Engineer: The target is a carrier domain-containing protein from Micromonosporaceae, and the starting design is a 65-residue minibinder.

Target: MERAELRRRVATLIAQATDGAVPANAALAGAEPLHDLGLDSLGWLRLIDAVEAAHEVDLDLGGTDLRRITVEHIVDMLANPPQP

Starting design: PSVRELEEKIERLLRRADEKAGIVIGQFAEAGELSPEMLRKVLEAREKIRPRIPRDATEEFLRAQ

Computed backbone of the complex, before any changes:
Amino acid sequence: MERAELRRRVATLIAQATDGAVPANAALAGAEPLHDLGLDSLGWLRLIDAVEAAHEVDLDLGGTDLRRITVEHIVDMLANPPQP
Amino acid sequence: PSVRELEEKIERLLRRADEKAGIVIGQFAEAGELSPEMLRKVLEAREKIRPRIPRDATEEFLRAQ
């Protein structure tokens, strides 16, 4: 799967997790942290669940500052998933 | 797989799921961005997230104890 398509899919999941409060095009447009775009605690929990279910992965958030996470960071985690 | 191996796998999956919810809750609370209303919503959403461990397998394992 191409990185651009993966990015678009992640942006769609973000929009779904926030019920459109963070639109897909806003997520795609920037290197801006998702927190600064309005992703709150509820949105984060829903996003993590949606990404893990859709891509069958276990996101490793240990040591991660959620306030700095961008769409690119999530795409990187999906492109290079942690080994079991 | 042995009963012990299945038990260890179930415990690991539960711990990882709770760990992620804990990270989200902890970071937003520490930043002063987690109101009691939002915490309630997060905990409700946590309970509705699809379990990664089948309930029947967990109950069968516990009964085998």

How does the binder sit?

Analyst: It uses two helices and the loop between them. On its first helix, Arg16 forms a salt bridge with target Asp58, while Lys20 pairs with target Glu52 and Asp58 and hydrogen-bonds to the backbone of Leu59. Ile23, Val24 and Phe28 cover a patch that includes target Trp44, Leu61 and Leu66, and Gln27 hydrogen-bonds to the backbone of target Thr64 and Leu66.

In the binder's loop, Glu33 hydrogen-bonds to target His35. On the second helix, Val42 and Ile49 lie against the target from Ser41 to Asp49, and Arg52 pairs with that aspartate. All structures and binding changes here are computed predictions, not laboratory measurements.

Engineer: Is K20V predicted to be good or bad for binding?

Analyst: Good. The binder gives up the lysine's salt bridges and backbone hydrogen bond, and Val20 rests on target Leu45 and Ile48. Binder Arg16 takes over the links to Glu52 and the Leu59 backbone, while Phe28 gains contact with target Leu66. The inference is that valine adds nonpolar contact while a neighbour covers the polar job. This mutant becomes the working design.

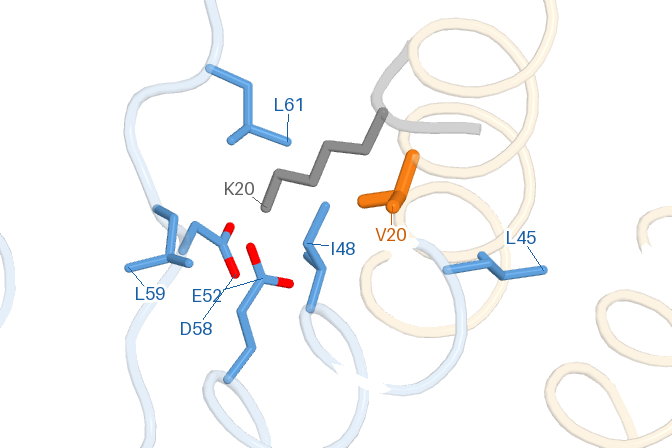
K20V, with the old side chain in gray, the new one in orange and target residues, including Leu45, Ile48, Glu52 and Asp58, in blue. Each close-up shows one of several predicted models, with close polar atoms joined by dashes; some don't hold up in repeat predictions, and the text doesn't count them.

Engineer: In the model, does R16Q tighten or loosen the complex?

Analyst: It loosens the modelled complex. Arg16 pairs with target Glu52 and Asp58 and bonds to the Leu59 backbone, whereas the shorter, neutral glutamine only grazes Asp58. Binder Val20 also loses target Leu45, and Phe28 loses Leu66. With Lys20 gone, the acidic patch probably depends on this arginine, so it stays.

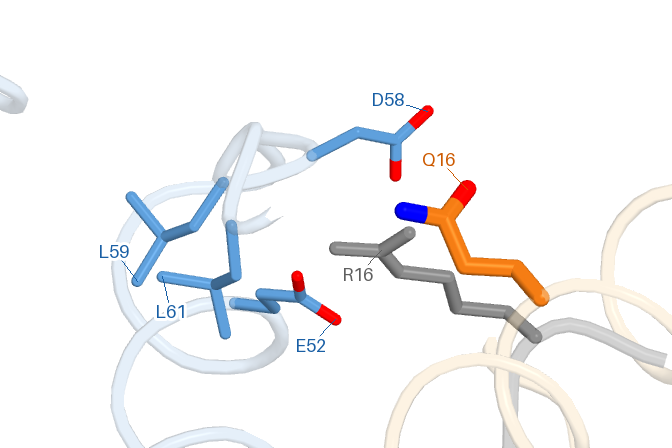
R16Q beside target Glu52, Asp58, Leu59 and Leu61.

Engineer: What happens to predicted binding in the I49Q mutant?

Analyst: It likely stays put. Ile49, on the second helix, lies against target Leu45 and Asp49, and glutamine merely brushes Asp49. Binder Arg46 moves in to touch Leu45 and pair with Asp49, which may compensate. Elsewhere, binder Phe28 gains target Arg67 and Val20 loses Leu45. The working design keeps isoleucine.

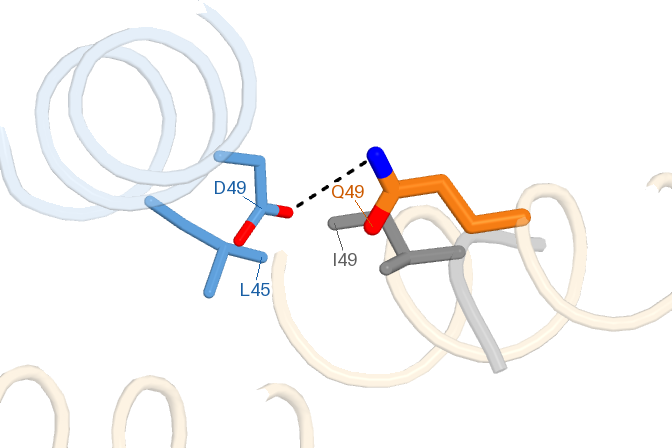
I49Q near target Leu45 and Asp49.

Engineer: Should K41M go into an affinity-maturation round?

Analyst: It is optional, as predicted binding seems unaffected. Lysine and methionine at this second-helix position both lean on target Leu42. The lysine's hydrocarbon stem presumably does that as well as methionine can, so Lys41 remains.

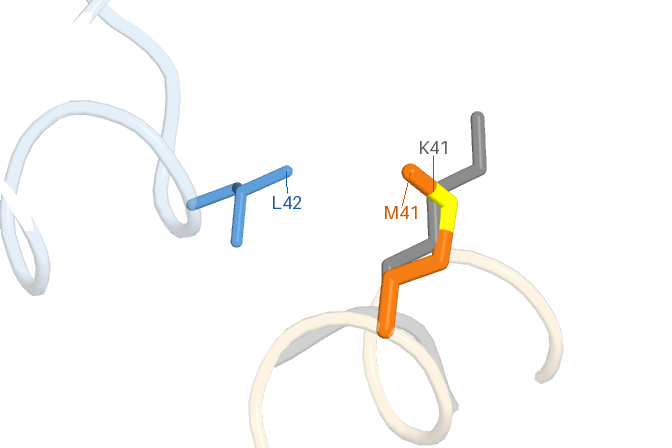
K41M next to target Leu42.

Engineer: Good or bad for binding in the predictions: R16K?

Analyst: Bad. Lysine keeps the salt bridge to target Glu52 and still touches Asp58, but it loses the salt bridge to Asp58 and the hydrogen bond to the Leu59 backbone. Binder Phe28 and Ala31 also lose contact with target Leu66 and Arg67, respectively. Charge alone seems insufficient: arginine's broad guanidinium group can serve several partners at once. Arg16 stays.

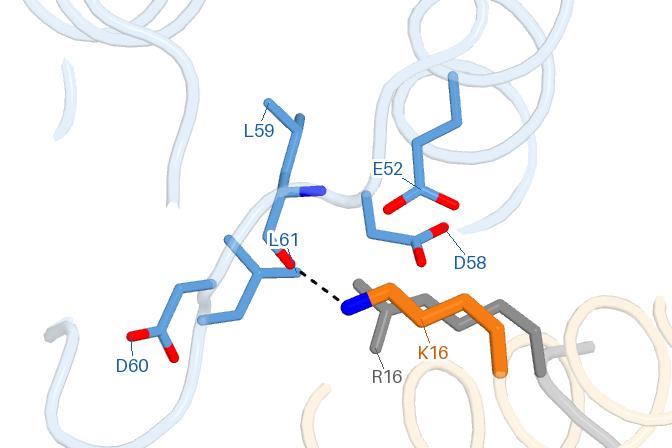
R16K with target Glu52, Asp58, Leu59, Asp60 and Leu61.

Engineer: Does V24I make the computed complex tighter or looser?

Analyst: Neither; it is about as tight as before. Val24 sits in the middle of the first helix's binding face, against target Ser41, Trp44 and Leu66. Isoleucine keeps these and reaches Leu45 and Ile48 too. Binder Val20 gains target Leu61, but Phe28 loses Leu66. The extra methylene appears to fit without paying off, and valine is retained.

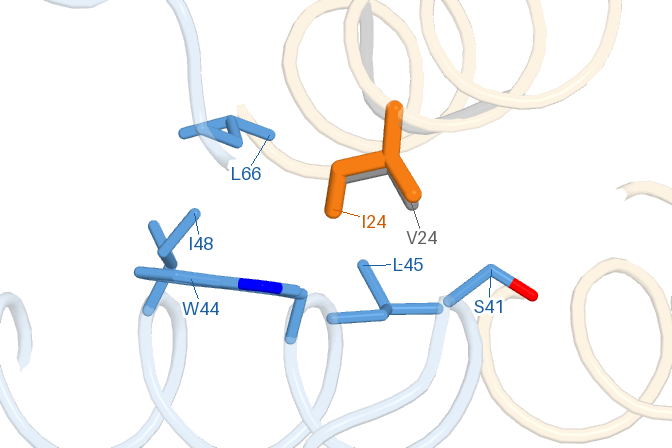
V24I among target Ser41, Trp44, Leu45, Ile48 and Leu66.

Engineer: Where does predicted binding go with A31W?

Analyst: It likely holds steady. Ala31, at the end of the first helix, touches target Arg67. Tryptophan spreads onto His35 and Leu66 as well, while binder Phe28 loses Leu66. The large ring may partly replace existing contact, and the working design keeps alanine.

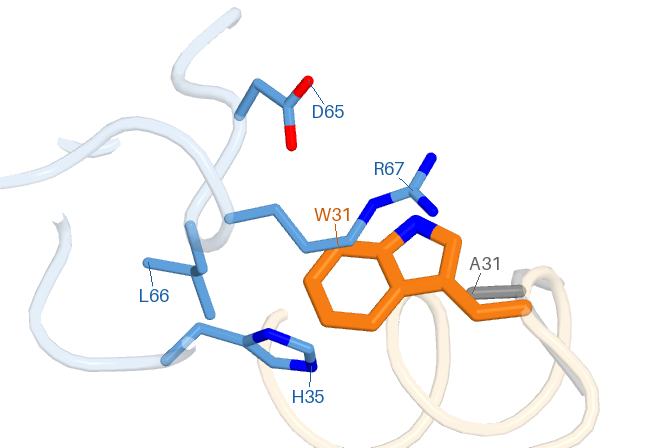
A31W near target His35, Asp65, Leu66 and Arg67.

Engineer: Does A21S belong in a maturation round?

Analyst: It is optional, with no real change in expected binding. Ala21 on the first helix only skims target Leu45. Serine makes fuller contact, but its small polar hydroxyl probably has little to offer a leucine. Alanine stays.

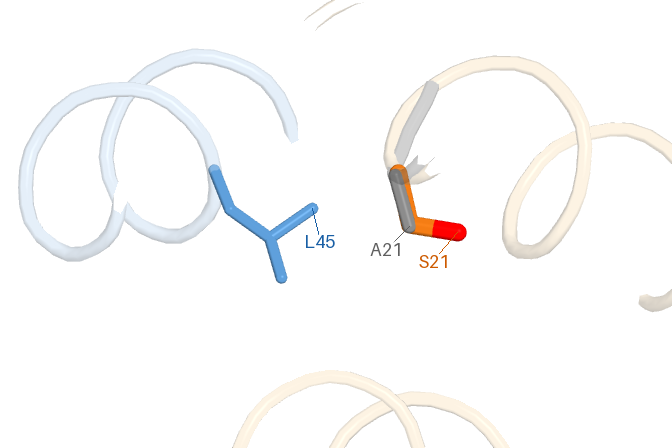
A21S beside target Leu45.

Engineer: Is Q27L good or bad for modelled binding?

Analyst: Bad, by a wide margin. Gln27 lies against target Leu66 and hydrogen-bonds to the backbone of Thr64 and Leu66. With leucine, the binder has no reliable predicted placement, so no new contacts can be described. Leucine's side chain cannot hydrogen-bond, which suggests that the glutamine amide helps fix the helix in place. Gln27 is kept.

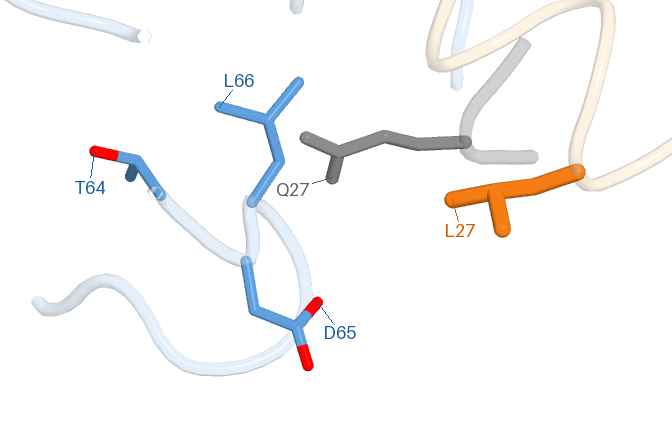
Q27L laid onto the working design's pose, with target Thr64, Asp65 and Leu66.

Engineer: Does V24L tighten or loosen the predicted complex?

Analyst: It loosens it. Leucine keeps target Trp44 and Leu66 and adds Leu45, but loses Ser41. As with isoleucine, binder Val20 gains target Leu61 and Phe28 loses Leu66. Since isoleucine is the same size and is tolerated, shape is the likelier problem: this spot seems to prefer a side chain that branches next to the backbone. Val24 remains.

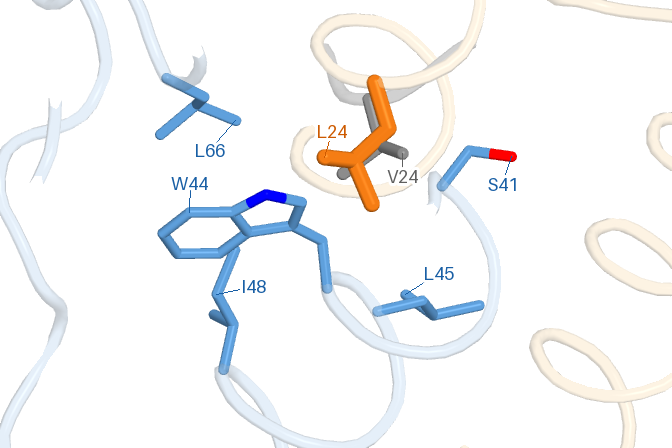
V24L among target Ser41, Trp44, Leu45, Ile48 and Leu66.

Engineer: What becomes of predicted binding in the L34F mutant?

Analyst: It likely drops sharply. Leu34, in the binder's loop, hardly reaches target Ser41, while phenylalanine rests against it. That contact does not explain the loss. The ring might disturb the turn between the helices, but this is a guess. The working design keeps leucine.

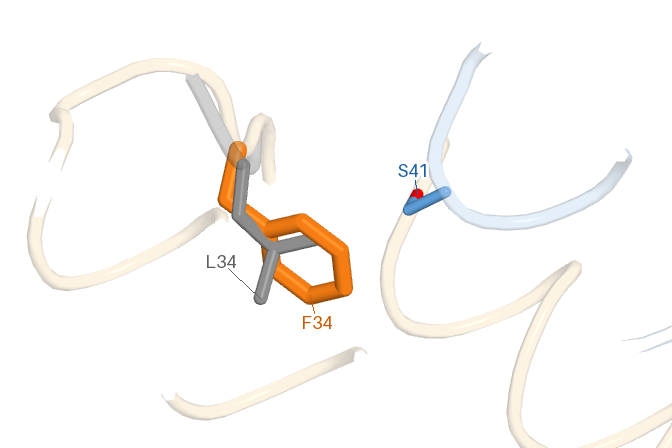
L34F next to target Ser41.

Engineer: Should L14Q go forward for affinity maturation?

Analyst: Yes; it seems to boost predicted binding. Neither leucine nor glutamine at this first-helix position has a lasting contact with the target, so the contacts offer no explanation. An indirect effect through the binder's own structure is possible. The working design now carries K20V and L14Q.

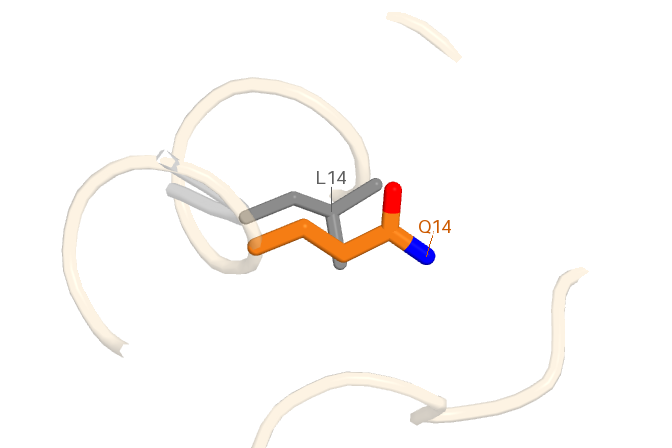
L14Q, with no target residue close enough to be drawn.

Engineer: Good or bad for expected binding: E33V?

Analyst: Neither. Glu33 in the loop hydrogen-bonds to target His35, and valine has no stable contact there. Binder Phe28 gains target Arg67, while Ala21 loses Leu45. The hydrogen bond appears dispensable, perhaps because water competes for it, but with nothing gained, Glu33 stays.

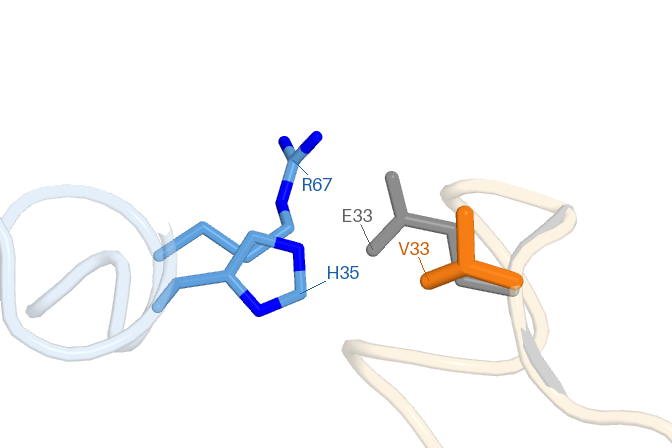
E33V near target His35 and Arg67.

Engineer: With Gln14 in place, does R16Q tighten or loosen the modelled complex?

Analyst: It loosens it greatly. Arg16 still ties together target Glu52, Asp58 and the Leu59 backbone, and with glutamine the prediction no longer settles on a trustworthy arrangement. The direction matches the earlier R16Q mutant, strengthening the inference that arginine anchors this end of the interface. It is retained.

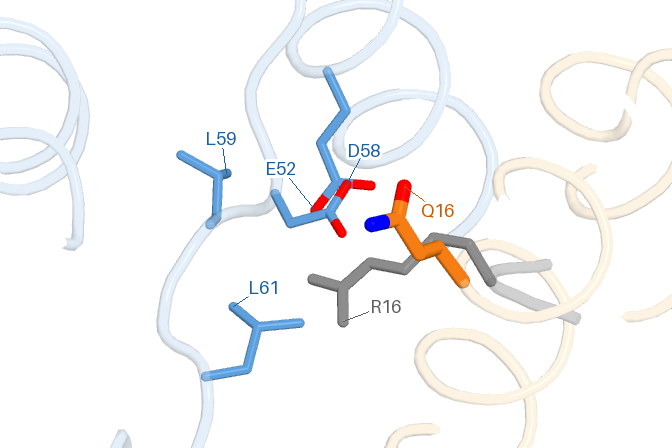
R16Q laid onto the working design's pose, with target Glu52, Asp58, Leu59 and Leu61.

Engineer: What does E19R do to predicted binding?

Analyst: It likely lowers it. Glu19, about a helical turn from Arg16, makes no consistent target contact. Arg19 forms salt bridges with target Glu52 and Asp58, but binder Arg16 loses its packing against Asp58 and its bond to the Leu59 backbone. Ala21 also loses target Leu45. The arginines seem to compete for one patch, with the new one unsettling the old. Glu19 stays.

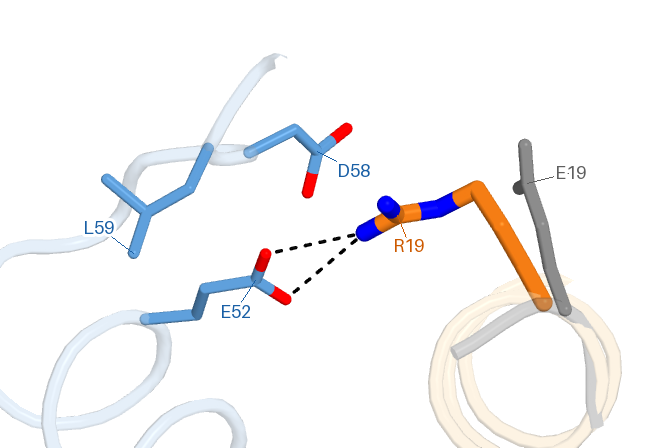
E19R beside target Glu52, Asp58 and Leu59.

Engineer: Is P54I one for the maturation round?

Analyst: Yes; it seems to give a large boost to predicted binding. Neither residue at this second-helix position holds a contact with the target. Binder Phe28 gains target Arg67 and Val20 loses Leu45, but the same shifts occur with I49Q to no benefit, so they do not account for the gain. Proline lacks the backbone NH used in helical hydrogen bonding, and replacing it may steady the helix. P54I joins K20V and L14Q in the working design.

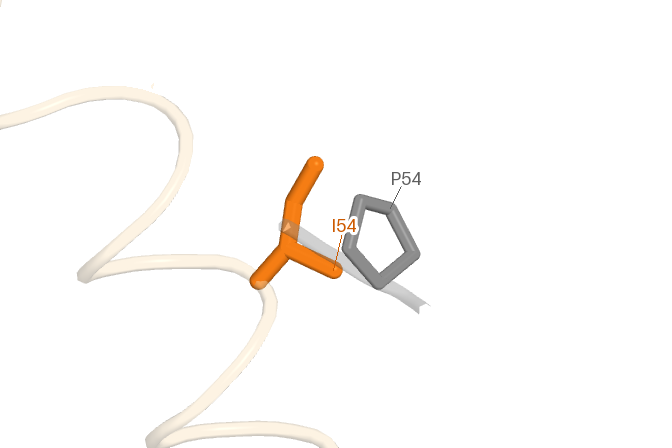
P54I, with no target residue near enough to be shown.

Engineer: Is A31Y computed to be good or bad for binding?

Analyst: Neither. Like alanine, tyrosine touches target Arg67, and it adds hydrogen bonds to Asp65 and the backbone of Leu66 and Arg67. Binder Phe28 loses Arg67, though. As with tryptophan, a large ring here seems to gain contact partly at Phe28's expense. Ala31 remains.

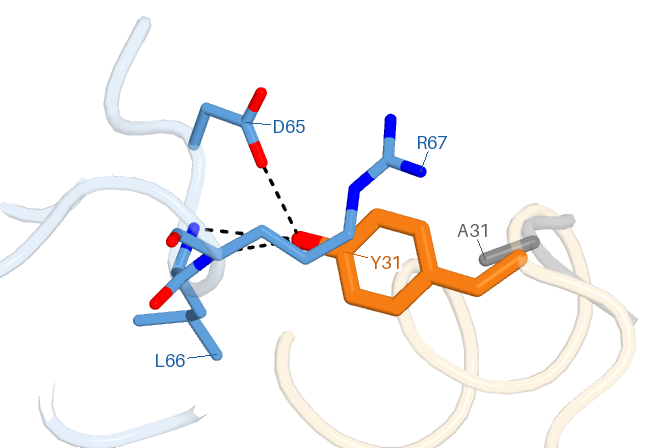
A31Y with target Asp65, Leu66 and Arg67.

Engineer: Does the reversion V20K tighten or loosen the modelled complex?

Analyst: Neither; it is essentially unchanged. Lysine keeps valine's contact with target Ile48, adds Leu61, and regains the salt bridges to Glu52 and Asp58 and the bond to the Leu59 backbone. Binder Arg16 surrenders Glu52 and Leu59 in return, while Val24 gains target Leu66 and Ala21 loses Leu45. Positions 16 and 20 appear to trade partners, and valine's earlier advantage seems to depend on the rest of the sequence. The working design keeps Val20.

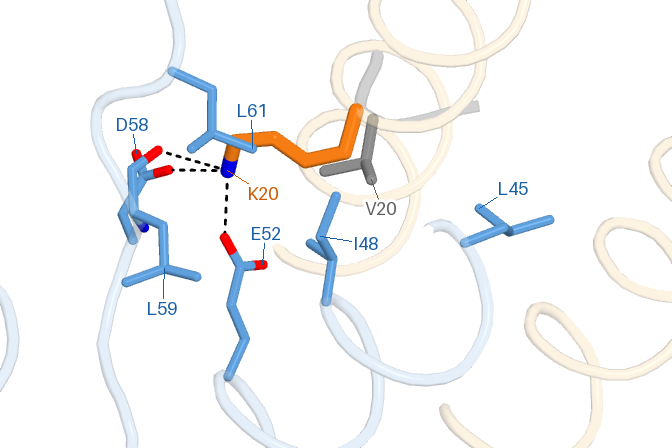
V20K among target Leu45, Ile48, Glu52, Asp58, Leu59 and Leu61.

Engineer: What happens to expected binding with Q27I?

Analyst: It likely falls steeply. Isoleucine cannot reproduce the hydrogen bonds from Gln27 to the backbone of target Thr64 and Leu66, and the mutant's position on the target becomes uncertain. Leucine has the same effect, which points to loss of the amide more than to either replacement's shape. Gln27 stays.

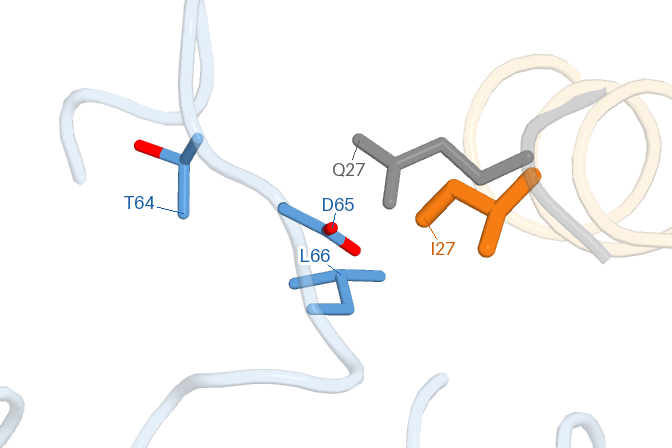
Q27I laid onto the working design's pose, with target Thr64, Asp65 and Leu66.

Engineer: Which design comes out best overall?

Analyst: The one carrying K20V, L14Q and P54I. Its predicted binding is far better than the starting design's, and its interface is modelled with confidence.

Final design: PSVRELEEKIERLQRRADEVAGIVIGQFAEAGELSPEMLRKVLEAREKIRPRIIRDATEEFLRAQ

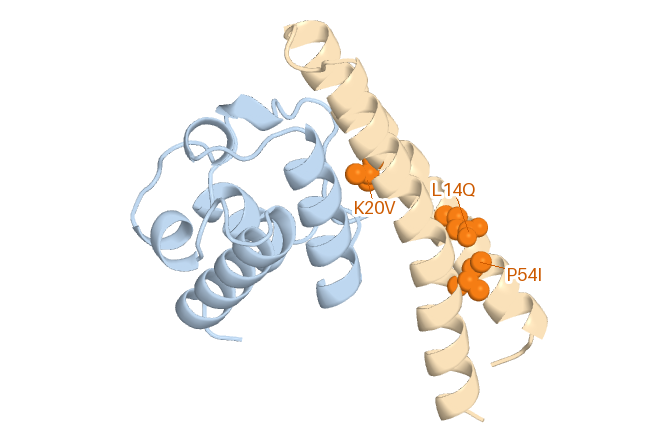
The final complex, with the target in pale blue, the binder in pale orange and the side chains that differ from the start as orange spheres.

Engineer: So what does this target want from a binder?

Analyst: The predictions favor two polar anchors on the first helix: arginine at 16, facing target Glu52, Asp58 and the Leu59 backbone, and glutamine at 27, bonding to the backbone of target Thr64 and Leu66. Between them, position 24 suits valine or isoleucine against target Ser41 and Trp44. Position 20 suits valine against target Ile48, though lysine does as well in the final background.

Binder Phe28 spans target His35, Asp40, Ser41, Trp44, Leu66 and Arg67. Ile23, Val42 and Arg52 also sit in the interface, but no mutant tests any of these four. Positions 21, 31, 33, 41 and 49 tolerate the replacements tried, without benefit. Away from the target, the predictions favor glutamine at 14 and especially isoleucine over proline at 54.

They argue against glutamine or lysine at 16, a competing arginine at 19, leucine at 24, an aliphatic residue at 27 and phenylalanine at 34. Extra contacts are no guarantee of better predicted binding here, particularly when they displace a neighbour's.